# Design review: a minibinder against a bacterial OmpA-like domain

The binder covers the edge and part of one face of a β-sheet, along with a neighbouring helix, on a bacterial OmpA-like domain-containing protein. The sheet presents backbone hydrogen-bonding groups and hydrophobic side chains, while the helix carries several charges. All structures and binding outcomes described here are computed rather than measured.

Target sequence: MKKILRGMVLGVLAIFSMAFKPVHFSSDSFVLEENQTEILNENIVWLKDNPGSVIILEGHCDEWGKDSYNMELGDRRAREIKAYLIEKGINPERIIMVVSFGEKMPLDQRHNTQAWAVNRRVEFVLR

Starting 63-residue minibinder: MPEGVELLALFEVDGQDYIVVKQEGEVKVFIQEDGSYDVEPPEQAEEAFEIFKKEHGDFIEAQ

In silico complex, binder last:
Amino acid sequence: MKKILRGMVLGVLAIFSMAFKPVHFSSDSFVLEENQTEILNENIVWLKDNPGSVIILEGHCDEWGKDSYNMELGDRRAREIKAYLIEKGINPERIIMVVSFGEKMPLDQRHNTQAWAVNRRVEFVLR
Amino acid sequence: MPEGVELLALFEVDGQDYIVVKQEGEVKVFIQEDGSYDVEPPEQAEEAFEIFKKEHGDFIEAQ
Repeated sequence: MKKILRGMVLGVLAIFSMAFKPVHFSSDSFVLEENQTEILNENIVWLKDNPGSVIILEGHCDEWGKDSYNMELGDRRAREIKAYLIEKGINPERIIMVVSFGEKMPLDQRHNTQAWAVNRRVEFVLR
Repeated sequence: MPEGVELLALFEVDGQDYIVVKQEGEVKVFIQEDGSYDVEPPEQAEEAFEIFKKEHGDFIEAQ
């Protein structure tokens, strides 16, 4: 029973390839809000439970604003997450790249408030 | 950004910052310092670009 259960859990994680929840931000902000730090802490627990893993941090914005501004905002969002991870004891070498795409890679391509909230995010990409 | 240059991404590897642009139909990478894009990228930027392409090749092809 334990062996079968372990195999199923590992198989499910490999199939979904989504070990992490994205961290979201308010419009024009790179501040980590309290409800988002709880999500970030869950991602940190996963990283500590899987010490051989490395990640890429990807910063994203909604479509409002100039491209260059959103590029820097996405970069700042991802760096705030990186700083938080390091402060919580994640070895910096586990973060192999920090990327900002600004507004160029929307998760939700609709043009409404719900889509923009979904797009204002930092993603953890497992490697 | 200079005219004819599109900013595509920013990235950091090993503490060094890089800028990804599209210029004259080509995707190029420079060290993020001064905004001069008519200077040939150093070997370090070329190595970083290979890392970026490995991880984000689909994004580059879509450009």

At the start, the binder's first strand pairs with the target's sheet, Leu10 and Glu12 making backbone hydrogen bonds to target Ser100 and Val98. Binder Phe11, Phe52 and Phe59 cover a hydrophobic patch formed by target Met97, Val99, Phe101 and Met105. Each candidate makes substitutions in the running best, initially this starting binder.

## 1. Leu8Phe + Leu10Phe

Leu8Phe + Leu10Phe, compared with the running best, is predicted to reduce affinity and is dropped. On the binder's first strand, Phe8 only grazes the target, as leucine does. Phe10 keeps the backbone bond and the contacts with target Met71 and Asp75, and also reaches Glu72. The contacts offer no clear reason for the loss.

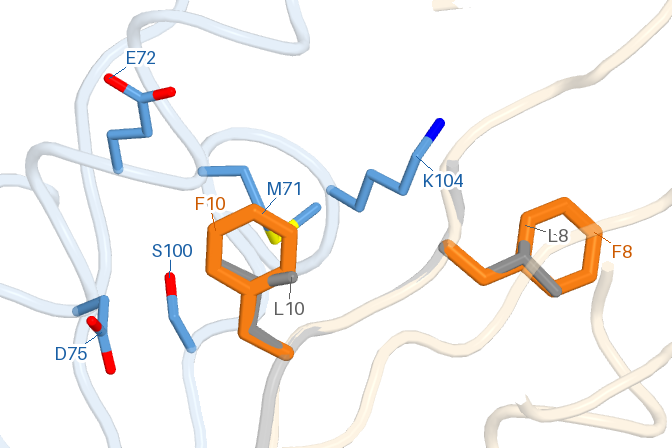
Leu8Phe + Leu10Phe near target Met71, Glu72, Asp75 and Lys104, with old side chains gray, new ones orange and target residues blue. Here and below, any dashes link polar atoms that lie close in one sampled model; the discussion ignores those that don't recur across predictions.

## 2. Tyr37Phe + Glu55His

Applied to the running best, Tyr37Phe + Glu55His favors predicted binding, and both substitutions are carried forward. On the binder's helix, His55 still rests against target Ile56 and Arg127, but trades glutamate's salt bridge for hydrogen bonds to Arg127, one involving backbone. Binder loop position 37 has no consistent partner with either ring, while Leu8 settles against target Lys104. The new hydrogen bonds are a plausible source of the gain, though neither substitution is tested alone.

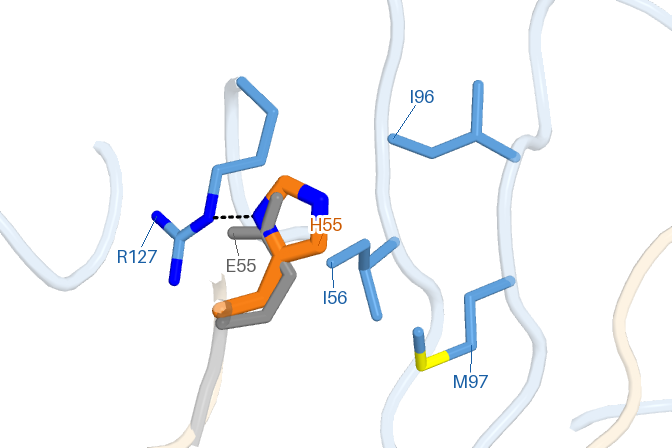
Glu55His beside target Ile56, Ile96, Met97 and Arg127.

## 3. Glu6Met + Leu8Arg

The Glu6Met + Leu8Arg variant shows much poorer predicted binding and is set aside. In the running best, both first-strand residues meet target Lys104, Glu6 through a salt bridge and Leu8 through packing. The variant cannot be placed reliably, so its contacts are unknown. Removing an acid and adding a positive charge beside that lysine may turn attraction into repulsion.

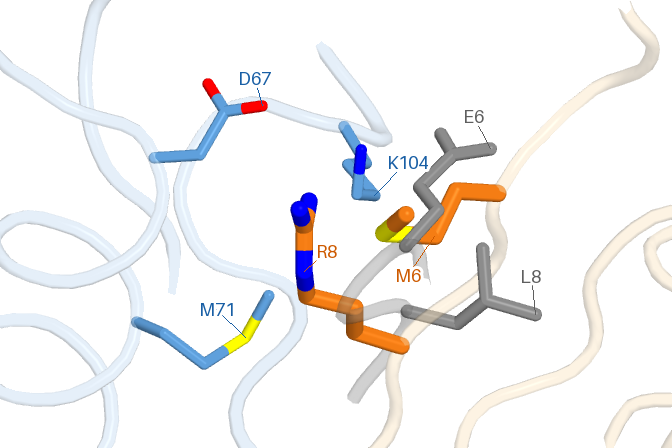
Glu6Met + Leu8Arg, laid onto the earlier design's pose, near target Asp67, Met71 and Lys104.

## 4. Val13Ile + His56Phe

The expected effect of Val13Ile + His56Phe is that binding gets neither stronger nor weaker, so the running best stands. Binder Ile13 touches target Met97 as valine does. On the binder's helix, Phe56 gives up histidine's hydrogen bond to target Glu58 but spreads onto Met97 and Val99, while binder Phe52 leaves Val99. Wider hydrophobic coverage may roughly offset these losses.

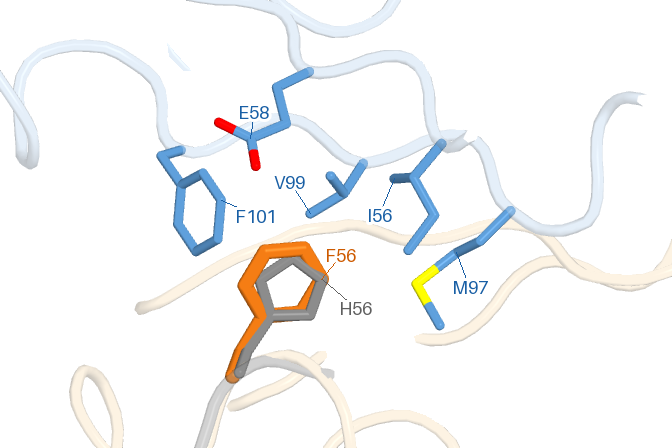
His56Phe among target Ile56, Glu58, Met97, Val99 and Phe101.

## 5. Ala9Thr + Phe59Tyr

Calculations indicate that Ala9Thr + Phe59Tyr is neutral toward complex formation, and it is not kept. First-strand position 9 exchanges its contact with target Phe101 for a hydrogen bond to the backbone of target Ser100. On the binder's helix, Tyr59 covers target Phe101 and Met105 just as phenylalanine does, suggesting room for the extra hydroxyl.

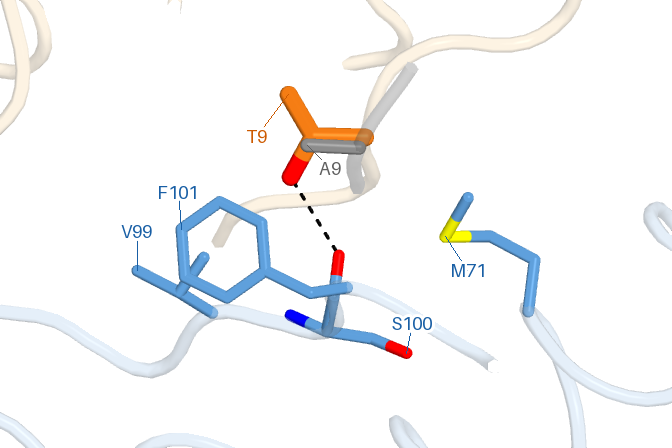
Ala9Thr near target Met71, Val99, Ser100 and Phe101.

## 6. Leu8Gly + Val13Ile + Asp17Glu

What Leu8Gly + Val13Ile + Asp17Glu does to modelled binding is reduce it, so it is dropped. Binder Gly8 loses leucine's packing against target Lys104, and Ile13 stays on target Met97. On the second strand, the longer Glu17 keeps the salt bridge to target Arg79 but comes close to the negative Asp75. That repulsion, or glycine's flexibility within a strand, could account for the loss.

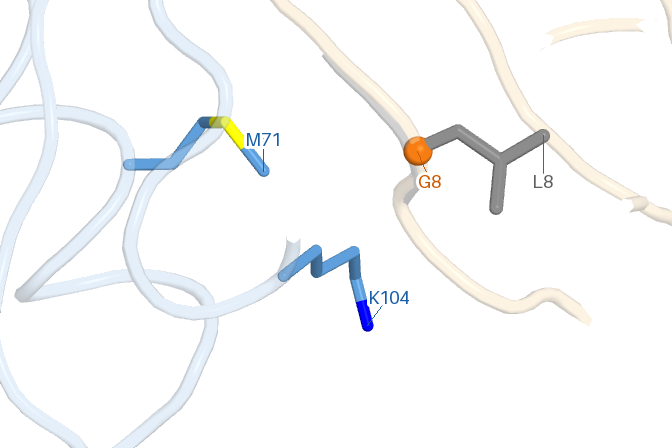
Leu8Gly near target Met71 and Lys104.

## 7. Leu10Glu + Asp17Asn + Gln32Asn

Leu10Glu + Asp17Asn + Gln32Asn is predicted to reduce affinity and is not kept. Binder Glu10 preserves the strand pairing but puts an acid beside target Asp75, where leucine packs without repulsion. Asn17 holds target Arg79 with a hydrogen bond instead of a salt bridge, and loop residue Asn32 loses a faint contact with target Glu72. The facing negative charges are a plausible contributor.

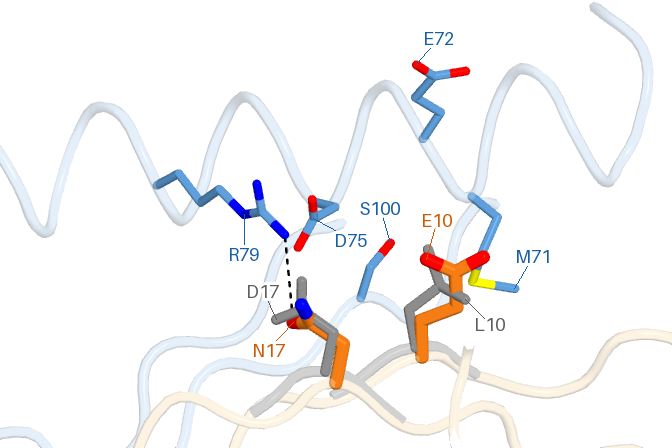
Leu10Glu + Asp17Asn near target Met71, Glu72, Asp75 and Arg79.

## 8. Glu12Asn + Asp17His + Phe52Met

Applied to the running best, Glu12Asn + Asp17His + Phe52Met disfavors predicted binding and is dropped. Binder Asn12 keeps its backbone bond to target Val98, but the salt bridges from positions 12 and 17 to target Lys82 and Arg79 both disappear. On the binder's helix, Met52 retains target Phe101 and loses Val99. The effects of the lost charges and the lost ring cannot be separated.

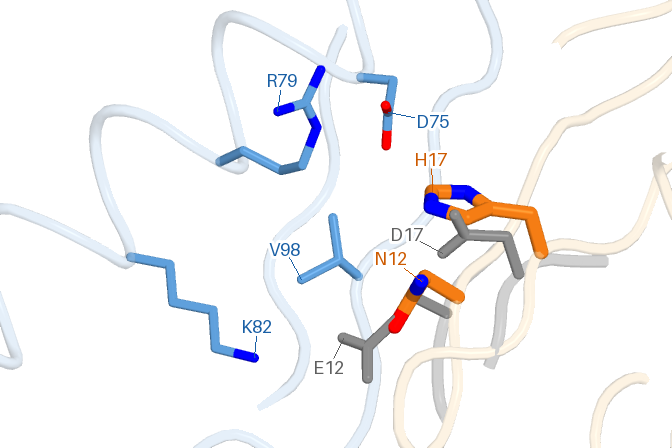
Glu12Asn + Asp17His near target Asp75, Arg79, Lys82 and Val98.

## 9. Asp17Glu + Gln32Ile + Phe59Glu

The Asp17Glu + Gln32Ile + Phe59Glu variant shows far poorer computed binding and is set aside. Binder Glu59 still touches target Met105, but leaves Phe101 and sits near the like-charged Glu58. Binder Glu17 again approaches target Asp75, and Ile32 has no lasting contact. Replacing a ring on the hydrophobic patch with a repelled acid probably contributes to the large drop.

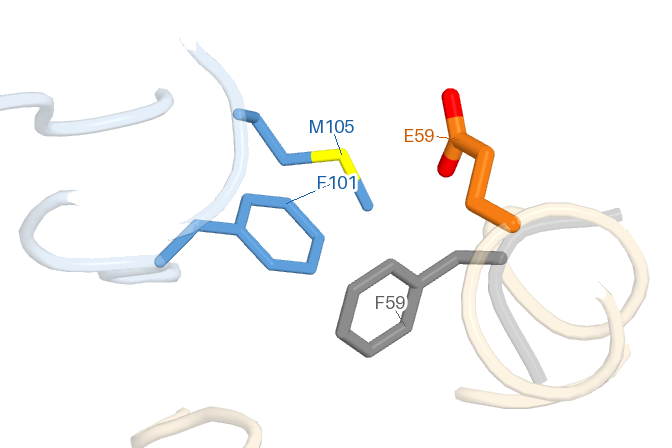
Phe59Glu beside target Phe101 and Met105.

## 10. Gln32His + Phe52Val

The expected effect of Gln32His + Phe52Val is that binding gets much weaker, and the running best stands. Binder Phe52 lies against target Val99 and Phe101, whereas valine holds neither, and binder His56 also slips off target Ile56. His32 gives up only a glancing contact with target Glu72. Valine is probably too short to fill the space between the binder's helix and the target's sheet.

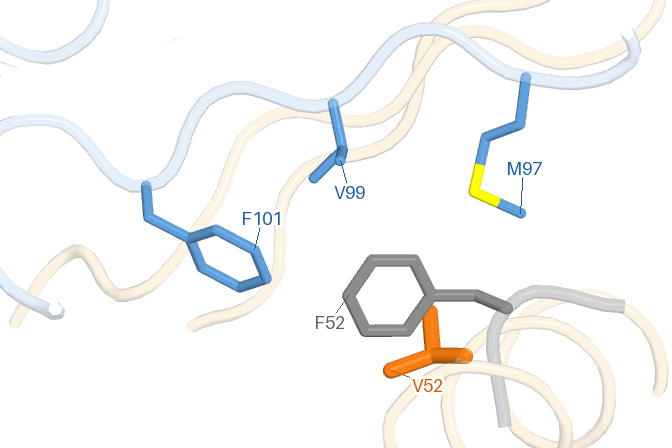
Phe52Val near target Met97, Val99 and Phe101.

## 11. Gln32Arg + His56Phe

Calculations indicate that Gln32Arg + His56Phe is neutral toward complex formation, and it is not kept. Binder Arg32 forms a salt bridge with target Glu72, and Phe37 meets target Ser68 and Glu72. Phe56 again exchanges a hydrogen bond for broader packing. Meanwhile, binder Leu10 and Phe52 lose target Asp75 and Val99, respectively, so gains and losses may cancel.

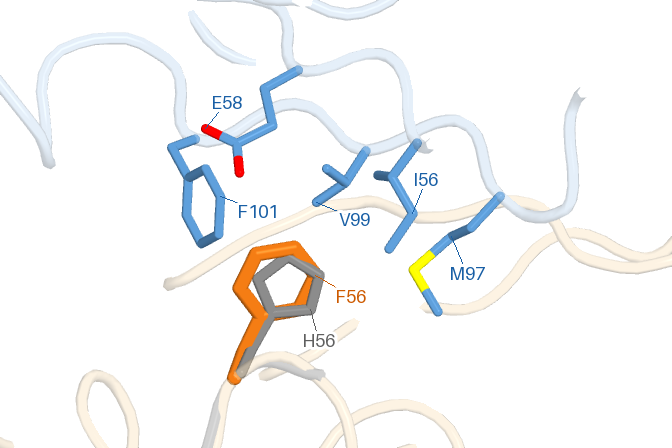
His56Phe with target Ile56, Glu58, Met97, Val99 and Phe101.

## 12. Phe11Tyr + His55Tyr

Relative to the running best, Phe11Tyr + His55Tyr reduces modelled binding and is dropped. First-strand Tyr11 stays on target Met97 and Val99. Binder Tyr55 additionally reaches target Ile96, but of histidine's hydrogen bonds to Arg127 it keeps only the backbone one. The cost may lie in that missing bond or in bringing a hydroxyl into the nonpolar surroundings of position 11.

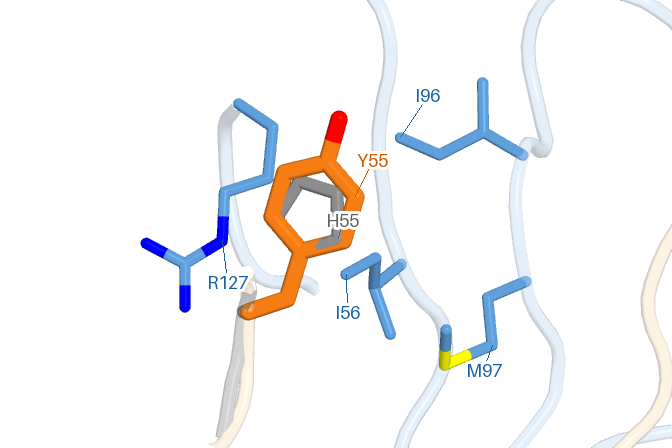
His55Tyr beside target Ile56, Ile96, Met97 and Arg127.

## 13. Leu7Tyr + Ala9Leu

Leu7Tyr + Ala9Leu is predicted to reduce affinity and is set aside. First-strand Tyr7 keeps target Ser68 and Met71 and adds a backbone hydrogen bond to Lys104. Binder Leu9 remains on target Phe101, while Phe11 loses target Met97. The larger side chains may disturb how the strand sits, although the contacts give little direct evidence.

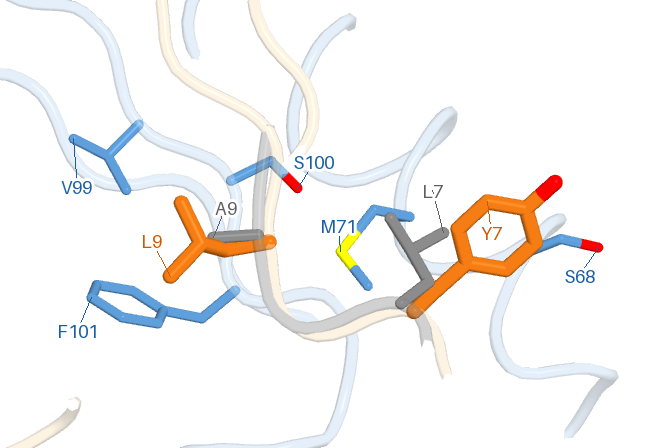
Leu7Tyr + Ala9Leu near target Ser68, Met71, Val99 and Phe101.

## 14. Phe11Gln + Ile51Thr + His55Gln

Applied to the running best, Phe11Gln + Ile51Thr + His55Gln strongly disfavors predicted binding and is not kept. Binder Gln11 retains target Met97 but loses Val99. Gln55 gains target Met97 but no longer hydrogen-bonds to Arg127, and helix position 51 only skims Met97 either way. A polar side chain on the hydrophobic patch and the lost hydrogen bonds may both matter.

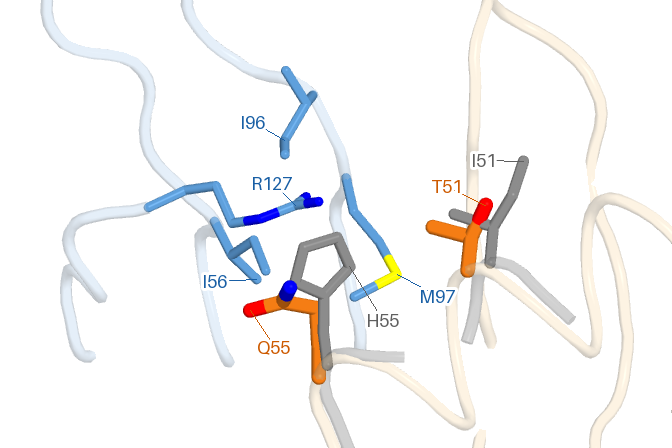
Ile51Thr + His55Gln near target Ile56, Ile96, Met97 and Arg127.

## 15. Ala9Tyr + Val13Leu + Gln32Tyr

The Ala9Tyr + Val13Leu + Gln32Tyr variant shows much poorer predicted binding and is dropped. Binder Tyr9 touches target Phe101, but binder Phe52 and His56 both lose that residue, suggesting that the bulky ring crowds them out. Leu13 has a looser hold on target Met97 than valine does. Tyr32 packs against and hydrogen-bonds to target Glu72, evidently without compensating.

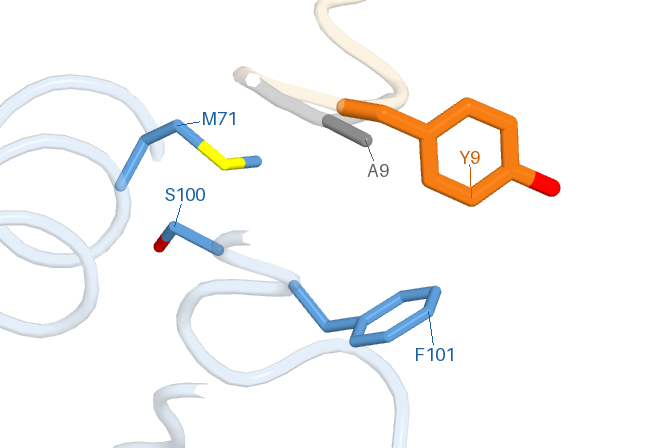
Ala9Tyr near target Met71, Ser100 and Phe101.

## 16. Leu10Lys + Phe11His

The expected effect of Leu10Lys + Phe11His is that binding gets far weaker, so the running best stands. Binder Lys10 gains salt bridges to target Glu72 and Asp75 but lies near the positive Arg79. His11 keeps phenylalanine's partners, target Met97 and Val99, and Leu7 loses target Ser68. Burying polar groups in place of hydrophobic ones may cost more than the salt bridges return.

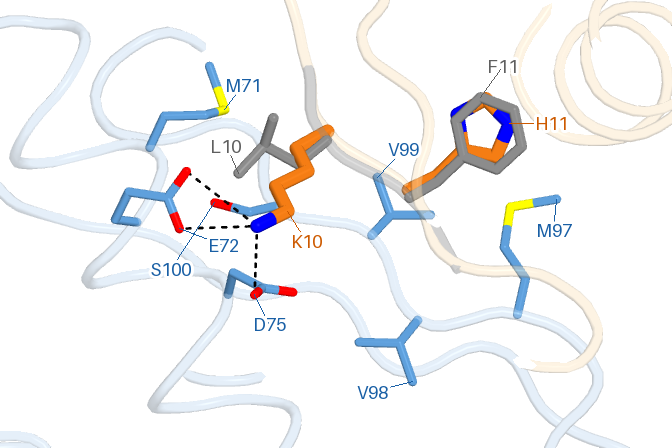
Leu10Lys + Phe11His near target Met71, Glu72, Asp75, Met97 and Val99.

## 17. Asp17Lys + Glu24Asp + Pro42Met

Calculations indicate that Asp17Lys + Glu24Asp + Pro42Met favors complex formation, making it the new running best. Binder position 17 switches its salt bridge from target Arg79 to Asp75, though Arg79 stays close. Loop positions 24 and 42 have no consistent target contact before or after. Binder Phe37 now lies against target Ser68, Met71 and Glu72, while binder Leu8, Glu12 and Phe52 lose target Lys104, Lys82 and Val99, respectively. A closer fit to the target's helix may explain the gain, but no single substitution can be credited.

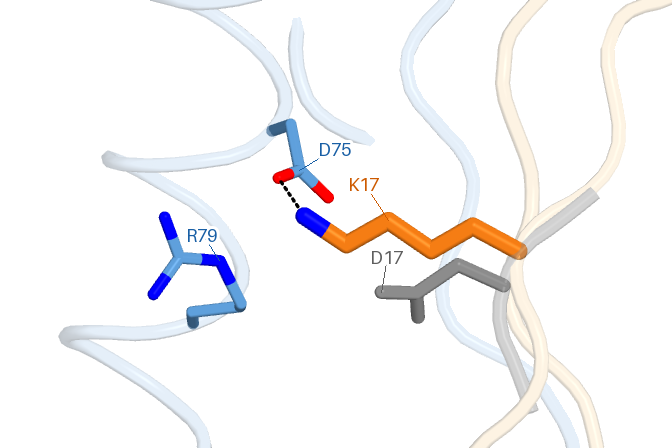
Asp17Lys beside target Asp75 and Arg79.

## 18. Leu7Phe + Phe11His + Lys17Arg

What Leu7Phe + Phe11His + Lys17Arg does to modelled binding is reduce it sharply, and it is not kept. Binder Phe7 and His11 retain their predecessors' partners, and Arg17 bridges target Glu72 as well as Asp75. However, binder Leu10 loses target Met71, and Phe37 loses both Met71 and Glu72. Lost packing and a more polar residue at position 11 are both plausible causes.

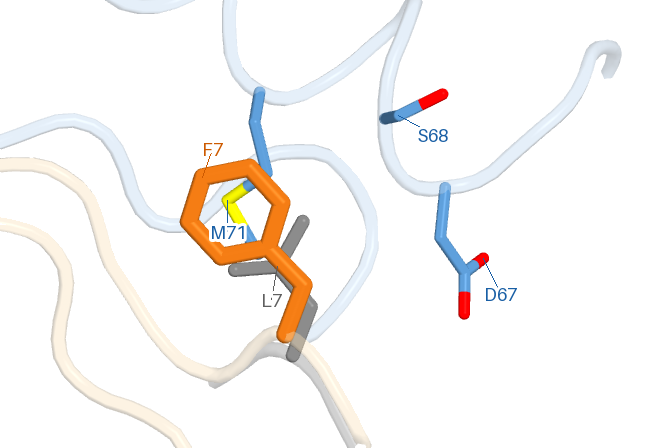
Leu7Phe near target Asp67, Ser68 and Met71.

## The resulting design

The overall best is candidate 17, which carries Asp17Lys + Glu24Asp + Tyr37Phe + Pro42Met + Glu55His and is predicted to bind far better than the starting design.

Final sequence: MPEGVELLALFEVDGQKYIVVKQDGEVKVFIQEDGSFDVEPMEQAEEAFEIFKKHHGDFIEAQ

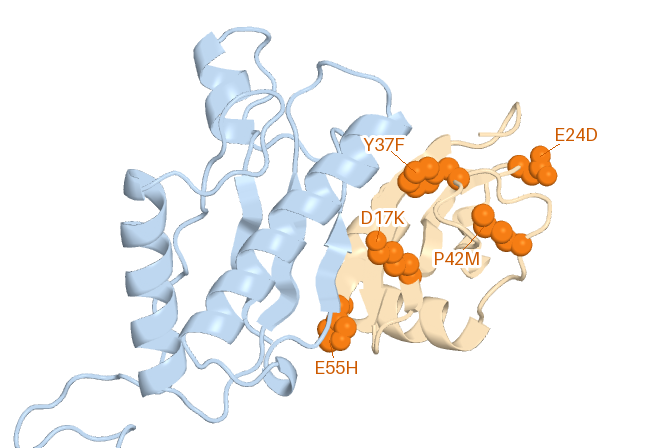
The whole final complex, with the target pale blue, the binder pale orange and side chains that differ from the start as orange spheres.

## What this target wants from a binder

The predictions favor a binder strand paired through positions 10 and 12 with target Ser100 and Val98, supported by hydrophobic side chains. Binder Leu7 and Leu10 suit target Met71, and Phe11 and Val13 suit the surface around target Met97. From the binder's helix, Phe52 and an aromatic ring at 59 cover target Phe101, with a small residue at 9 apparently leaving them room.

Around this core, the favored design pairs binder Glu6 with target Lys104, His55 with target Arg127 and Lys17 with target Asp75, and rests Phe37 on the target's helix. Binder position 56 appears to accept histidine or phenylalanine.

The predictions disfavor candidates with polar groups at binder position 11, either charge at 10, bulk at 9, a short side chain at 52, an acid at 59 or a more positive charge beside target Lys104. Extra salt bridges do not reliably make up for disturbed hydrophobic packing. Because every candidate combines substitutions, each of these positional preferences remains an inference.